Target, UPF0102 protein KKC94_04415 from Bacteria candidate phyla (possibly one domain of it): MEKHEFGLWAEEQACRFLEARGMRVLERRVRFREGEIDVICEGPDGRLLFVEVKGRRSAEFGDVVESLTTQKVRRTRRAIWRWREASGDRRPGRMAFLGLELMPNKHLKFHFHDF
Binder, a nanobody of 120 residues, as it stood at the start: QVQLQESGGGLVQAGGSLRLSCAASGSNYRLLHMDWDRQAPGKQRELVATITNKGRTKYADSVKGRFTISRDNAKNTVYLQMNSLKPEDTAVYYCNAIFKRPDGTYYKYWGQGTQVTVSS

Numbering runs sequentially along each chain as shown, so the nanobody numbers follow no antibody scheme. The structures and the verdicts below are all computed: a structure prediction model scored each interface, and no assay was run.

The site on the target combined a helical face, with Trp9, Gln13, Arg16, Phe17, Glu19, Ala20 and Arg21, and a strand running from Lys106 to Phe110. It therefore offered greasy patches among many positive charges, with Glu19 as a negative exception. In the starting model, the binder's Asp35 and Asp37 formed salt bridges with Arg16, and its Lys58 formed one with Glu19. From the third loop, CDR3, Ile98 lay against Phe17, while Tyr106 covered Phe17, Arg21 and Phe110. The backbones of Tyr106 and Lys108 hydrogen-bonded to those of Phe110 and Leu108, and the framework residue Trp110 nestled among Trp9, Lys106, His107 and Leu108.

The first mutation was tyrosine 109 to asparagine, in CDR3. Tyr109 had rested against the target's His107. The mutant was predicted to bind about as well as the starting design, which remained the incumbent. Asn109 still touched His107 and added a hydrogen bond to it, which may have made up for the lost ring.

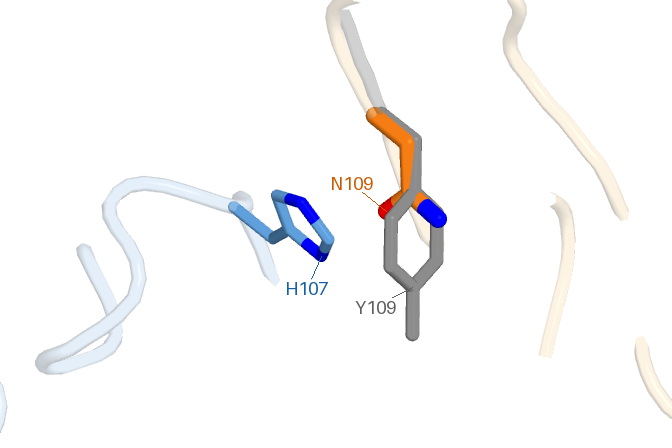
Tyrosine 109 to asparagine beside the target's His107, with the old side chain in gray, the new one in orange and the target in blue. Here and below, any dashes link polar atoms that lie close in one sampled model; the text follows the consensus of the predictions, so the two can differ.

Next came threonine 105 to serine, also in CDR3, where Thr105 had touched the target's Lys109. Predicted binding was essentially unchanged, and the incumbent stayed. Ser105 made no lasting contact with the target, so the threonine's methyl group had probably contributed little.

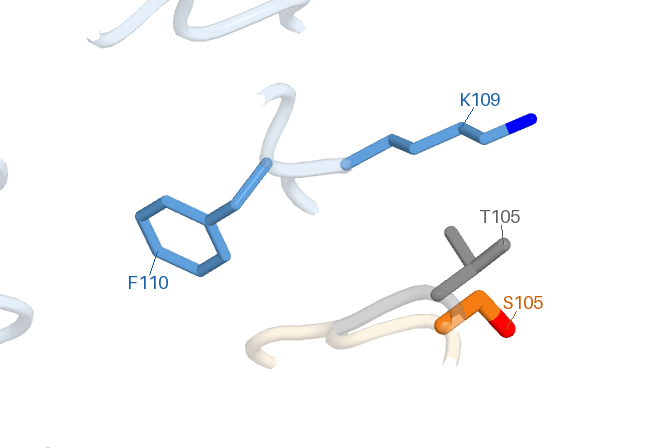
Threonine 105 to serine, with the target's Lys109 and Phe110.

In CDR1, histidine 33 was changed to tryptophan. His33 had sat against the target's Ala20. This mutant was predicted to bind worse than the incumbent and was dropped. Trp33 reached both Glu19 and Ala20, but a large, uncharged ring is probably a poor partner for the acidic Glu19.

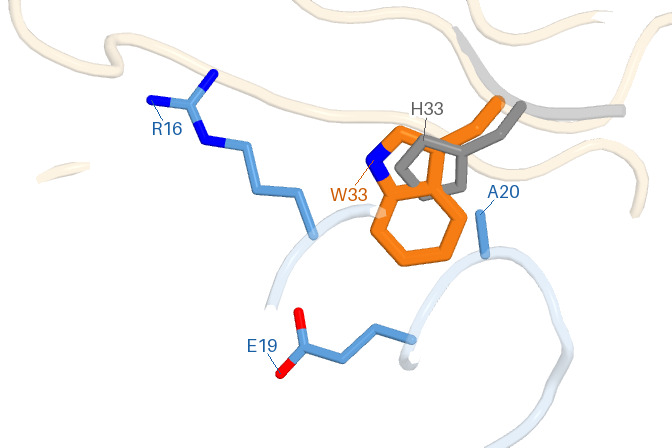
Histidine 33 to tryptophan, with the target's Arg16, Glu19 and Ala20.

The mutation lysine 58 to arginine, in CDR2, exchanged one positive side chain for another. Lys58 had formed a salt bridge with the target's Glu19. The mutant was predicted to bind better, and it became the incumbent. Arg58 kept the bridge to Glu19 and formed another to Glu12, despite lying near the positive Arg16 and Arg28. The second acidic partner is a plausible reason for the gain.

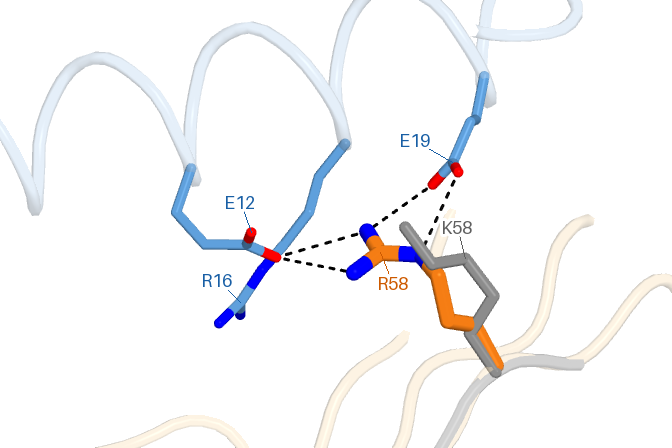
Lysine 58 to arginine, with the target's Glu12, Arg16 and Glu19.

Position 109 was then revisited in the new incumbent, with tyrosine 109 to arginine. Tyr109 still leaned on His107. The mutation was predicted to diminish binding, so the incumbent kept its tyrosine. Arg109 lost His107 and only grazed the target's Asn105 and Lys106. Bringing a positive charge up to Lys106 was probably unfavorable.

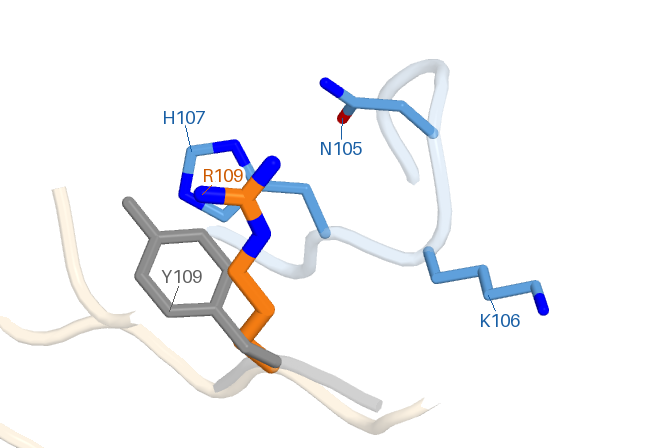
Tyrosine 109 to arginine, with the target's Asn105, Lys106 and His107.

Lysine 108 to phenylalanine altered the middle of the CDR3 contact. Lys108 had hydrogen-bonded to Gln13, lain against Leu108 and Phe110 of the target, and held its charge close to the like-charged Arg16. The mutant was predicted to bind far worse, and the incumbent stood. Phe108 kept the backbone hydrogen bond to Leu108 and touched Gln13, Leu108 and Phe110, so lost contact at this position does not explain the size of the drop. A rigid ring may simply have fitted less well than a flexible chain.

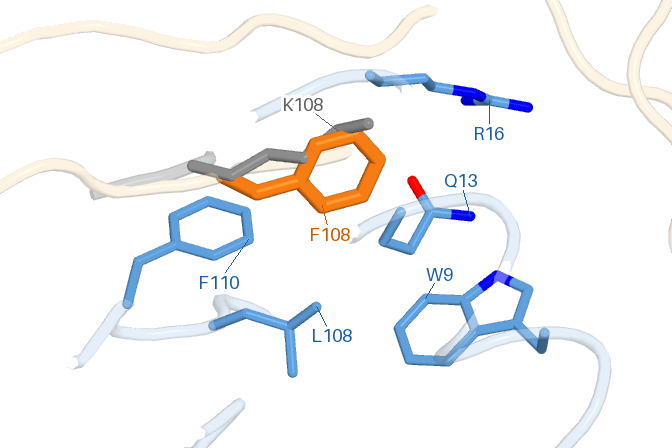
Lysine 108 to phenylalanine, with the target's Trp9, Gln13, Arg16, Leu108 and Phe110.

Isoleucine 98 to glycine, in CDR3, removed a side chain that had been in contact with Arg16, Phe17, Ala20 and Phe110 of the target. Binding was predicted to fall greatly, and the incumbent was retained. Gly98 made no lasting contact, and Tyr106 and Lys108 each lost part of their packing as well. The likely reason is the loss of greasy surface against Phe17 and its neighbors.

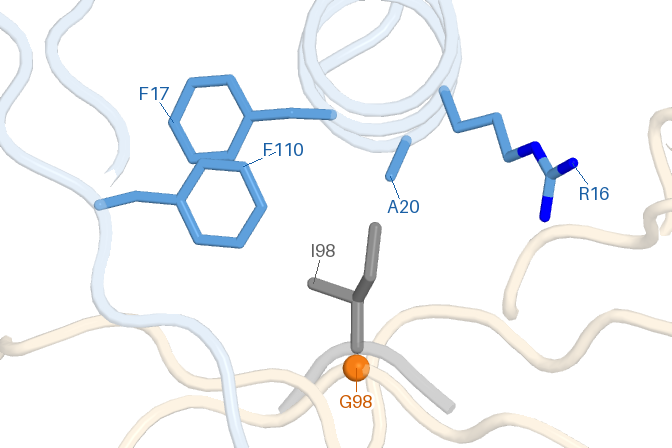
Isoleucine 98 to glycine, with the target's Arg16, Phe17, Ala20 and Phe110.

Position 108 came up again with lysine 108 to isoleucine, which replaced the same lysine and its hydrogen bond to Gln13. This mutant, too, was predicted to bind far worse than the incumbent and was set aside. Ile108 preserved the backbone hydrogen bond to Leu108 and the packing on Leu108 and Phe110, but it no longer engaged Gln13. Its shorter, branched chain may have been the difficulty.

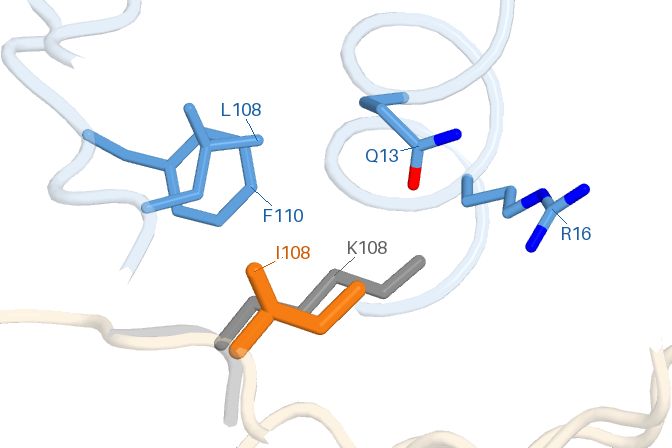
Lysine 108 to isoleucine, with the target's Gln13, Arg16, Leu108 and Phe110.

A double mutant combined arginine 56 to aspartate, in CDR2, with lysine 108 to tryptophan. Arg56 had hydrogen-bonded to the backbone of the target's Met23, and Lys108 had its contacts with Gln13, Leu108 and Phe110. The pair was predicted to diminish binding severely, leaving the incumbent in place. The model did not place either new side chain reliably, so the contacts offer no explanation, and the harm cannot be assigned to one mutation.

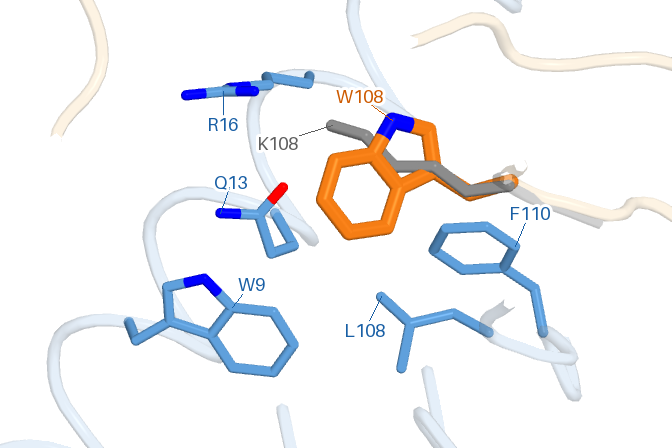
Lysine 108 to tryptophan, with the target's Trp9, Gln13, Arg16, Leu108 and Phe110.

Tyrosine 109 to alanine cut the side chain that touched His107 down to a methyl group. The mutant was predicted to bind about as well as the incumbent, which was kept. Ala109 still met His107, although the neighboring Tyr107 lost its own contact there. The large ring at 109 was apparently dispensable.

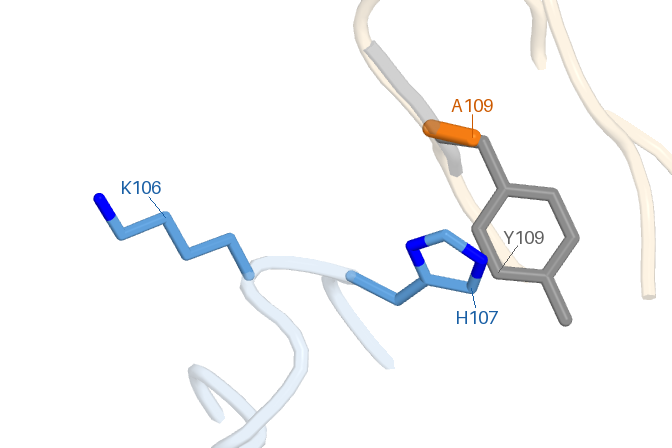
Tyrosine 109 to alanine, with the target's Lys106 and His107.

With tyrosine 106 to lysine, the mutation fell on the aromatic residue that covered Phe17, Arg21 and Phe110. The prediction was much worse binding, and the incumbent survived. Lys106 of the binder still touched Phe17 and kept its backbone hydrogen bond to Phe110, but the binder as a whole shifted on the target. A positive chain close to Arg21, in place of an aromatic ring, is the likely problem.

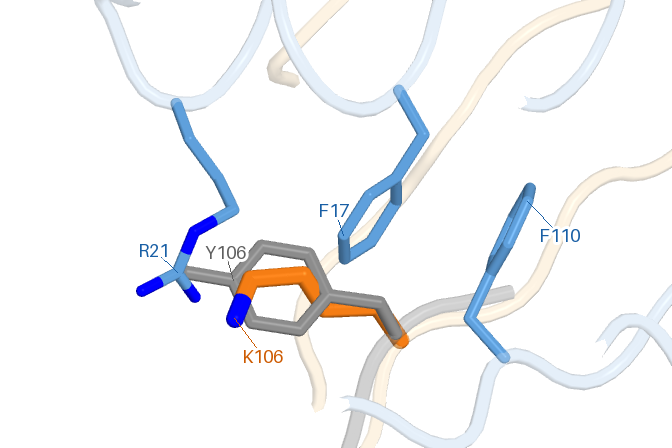
Tyrosine 106 to lysine, with the target's Phe17, Arg21 and Phe110.

Leucine 32 to proline, in CDR1, replaced a residue that made only marginal contact with the target's Ala20. Predicted binding hardly differed, and the incumbent remained. Pro32 had no lasting contact with the target, which fits a position at the margin of the interface.

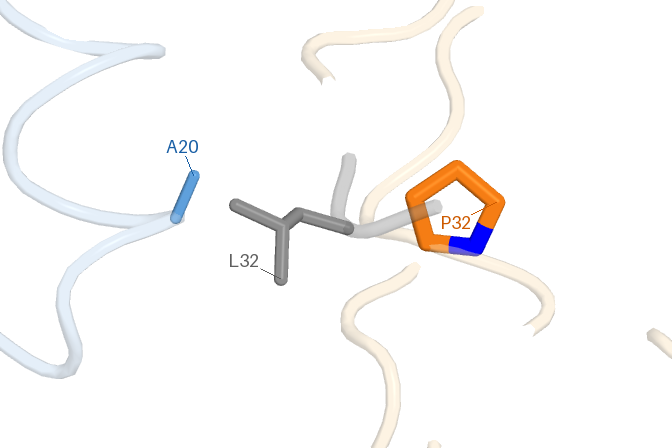
Leucine 32 to proline, with the target's Ala20.

Histidine 33 to arginine returned to CDR1, where His33 now touched both Arg16 and Ala20. The mutant was predicted to bind better and became the incumbent. Arg33 formed a salt bridge with Glu19 and hydrogen-bonded to the backbone of Arg16, while Arg58 gave up its bridge to Glu12. Pairing with the acidic Glu19 probably outweighed the nearness of Arg16's like charge.

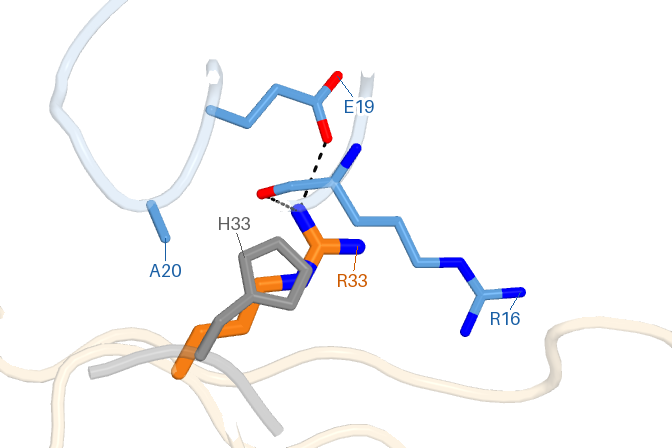
Histidine 33 to arginine, with the target's Arg16, Glu19 and Ala20.

Another double mutant joined tyrosine 106 to tryptophan and tyrosine 107 to asparagine. Tyr106 had covered Phe17, Arg21 and Phe110, with a hydrogen bond to Arg21, and Tyr107 had lain against His107 and Lys109. The pair was predicted to bind far worse, so the incumbent was unchanged. Neither new side chain was positioned with confidence, which leaves the cause, and each mutation's share in it, open.

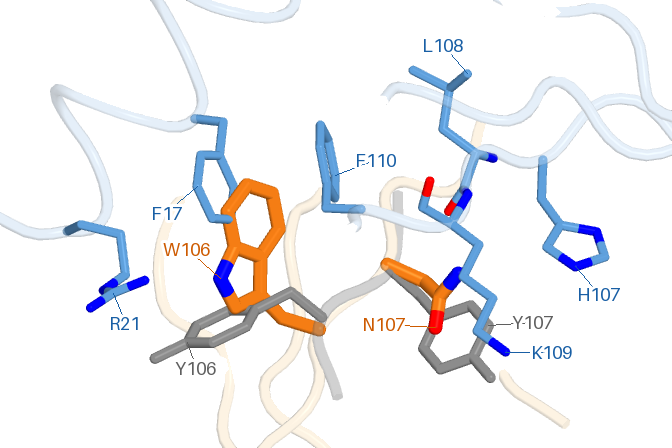
Tyrosine 106 to tryptophan and tyrosine 107 to asparagine, with the target's Phe17, Arg21, His107, Leu108, Lys109 and Phe110.

Two further CDR3 mutations were made together: arginine 101 to alanine and lysine 108 to methionine. Arg101 had no lasting contact with the target, whereas Lys108 had its hydrogen bond to Gln13 and its packing on Leu108 and Phe110. The double mutant was predicted to boost binding, and it became the incumbent. Ala101 also touched nothing. Met108 lay against Gln13, Arg16, Leu108 and Phe110 and kept the backbone hydrogen bond to Leu108. Methionine is uncharged yet long and flexible, which may have suited this spot, but the two mutations were never separated.

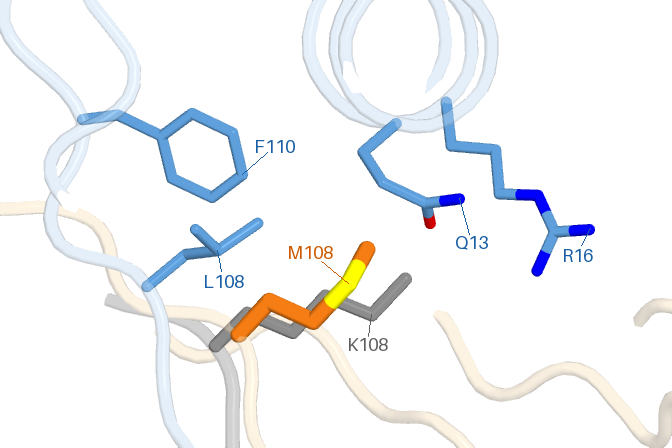
Lysine 108 to methionine, with the target's Gln13, Arg16, Leu108 and Phe110.

Finally, arginine 58 to lysine restored the original residue in CDR2, where Arg58 now bridged only Glu19. The mutant was predicted to bind about as well as the incumbent, which stayed. Lys58 made the same salt bridge, and with Glu12 already out of play, arginine's earlier advantage may have had nothing left to rest on.

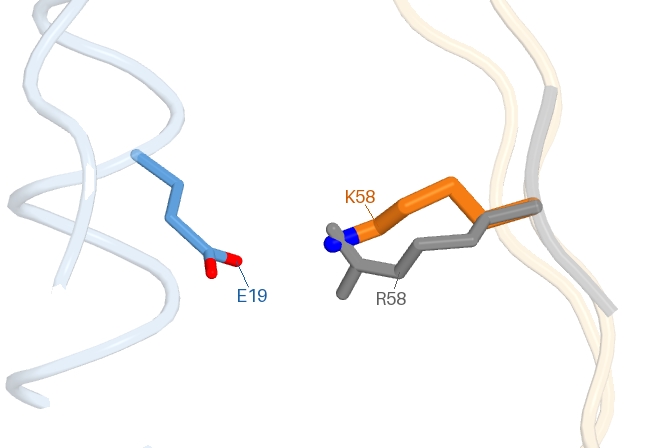
Arginine 58 to lysine, with the target's Glu19.

The overall best was thus the mutant carrying Arg33, Arg58, Ala101 and Met108, predicted to bind far better than the starting design: QVQLQESGGGLVQAGGSLRLSCAASGSNYRLLRMDWDRQAPGKQRELVATITNKGRTRYADSVKGRFTISRDNAKNTVYLQMNSLKPEDTAVYYCNAIFKAPDGTYYMYWGQGTQVTVSS

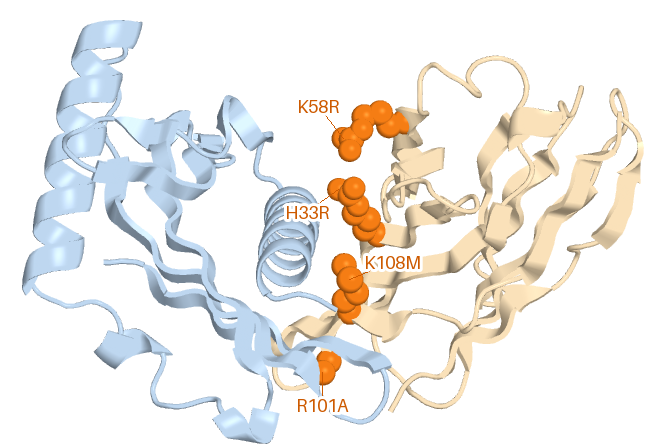
The whole final complex, with the target in pale blue, the binder in pale orange and the side chains that differ from the start as orange spheres.

For this target, the predictions favor a binder whose CDR3 brings greasy and aromatic side chains to the helix and strand. Position 98 needs a greasy side chain against Phe17, since glycine was predicted to cost a great deal. Position 106 favors tyrosine: lysine was predicted to be much worse, and tryptophan fared as badly, though only alongside a change at 107. Position 108 favors a long, flexible chain. Lysine served, and methionine did well together with alanine 101, while phenylalanine and isoleucine were strongly disfavored, as was tryptophan in a double mutant.

Around Glu19, positive side chains are favored. Arginine suited position 33 where tryptophan did not, and position 58 accepts arginine or lysine, with arginine's benefit seen only before Arg33 was present. Positions 32, 105 and 109 tolerated small changes, but a positive charge at 109, near Lys106, is best avoided. Asp35 and Asp37, which bridge Arg16, and Trp110, which covers the strand, look important in the model, but none of them was varied, so their value remains an inference.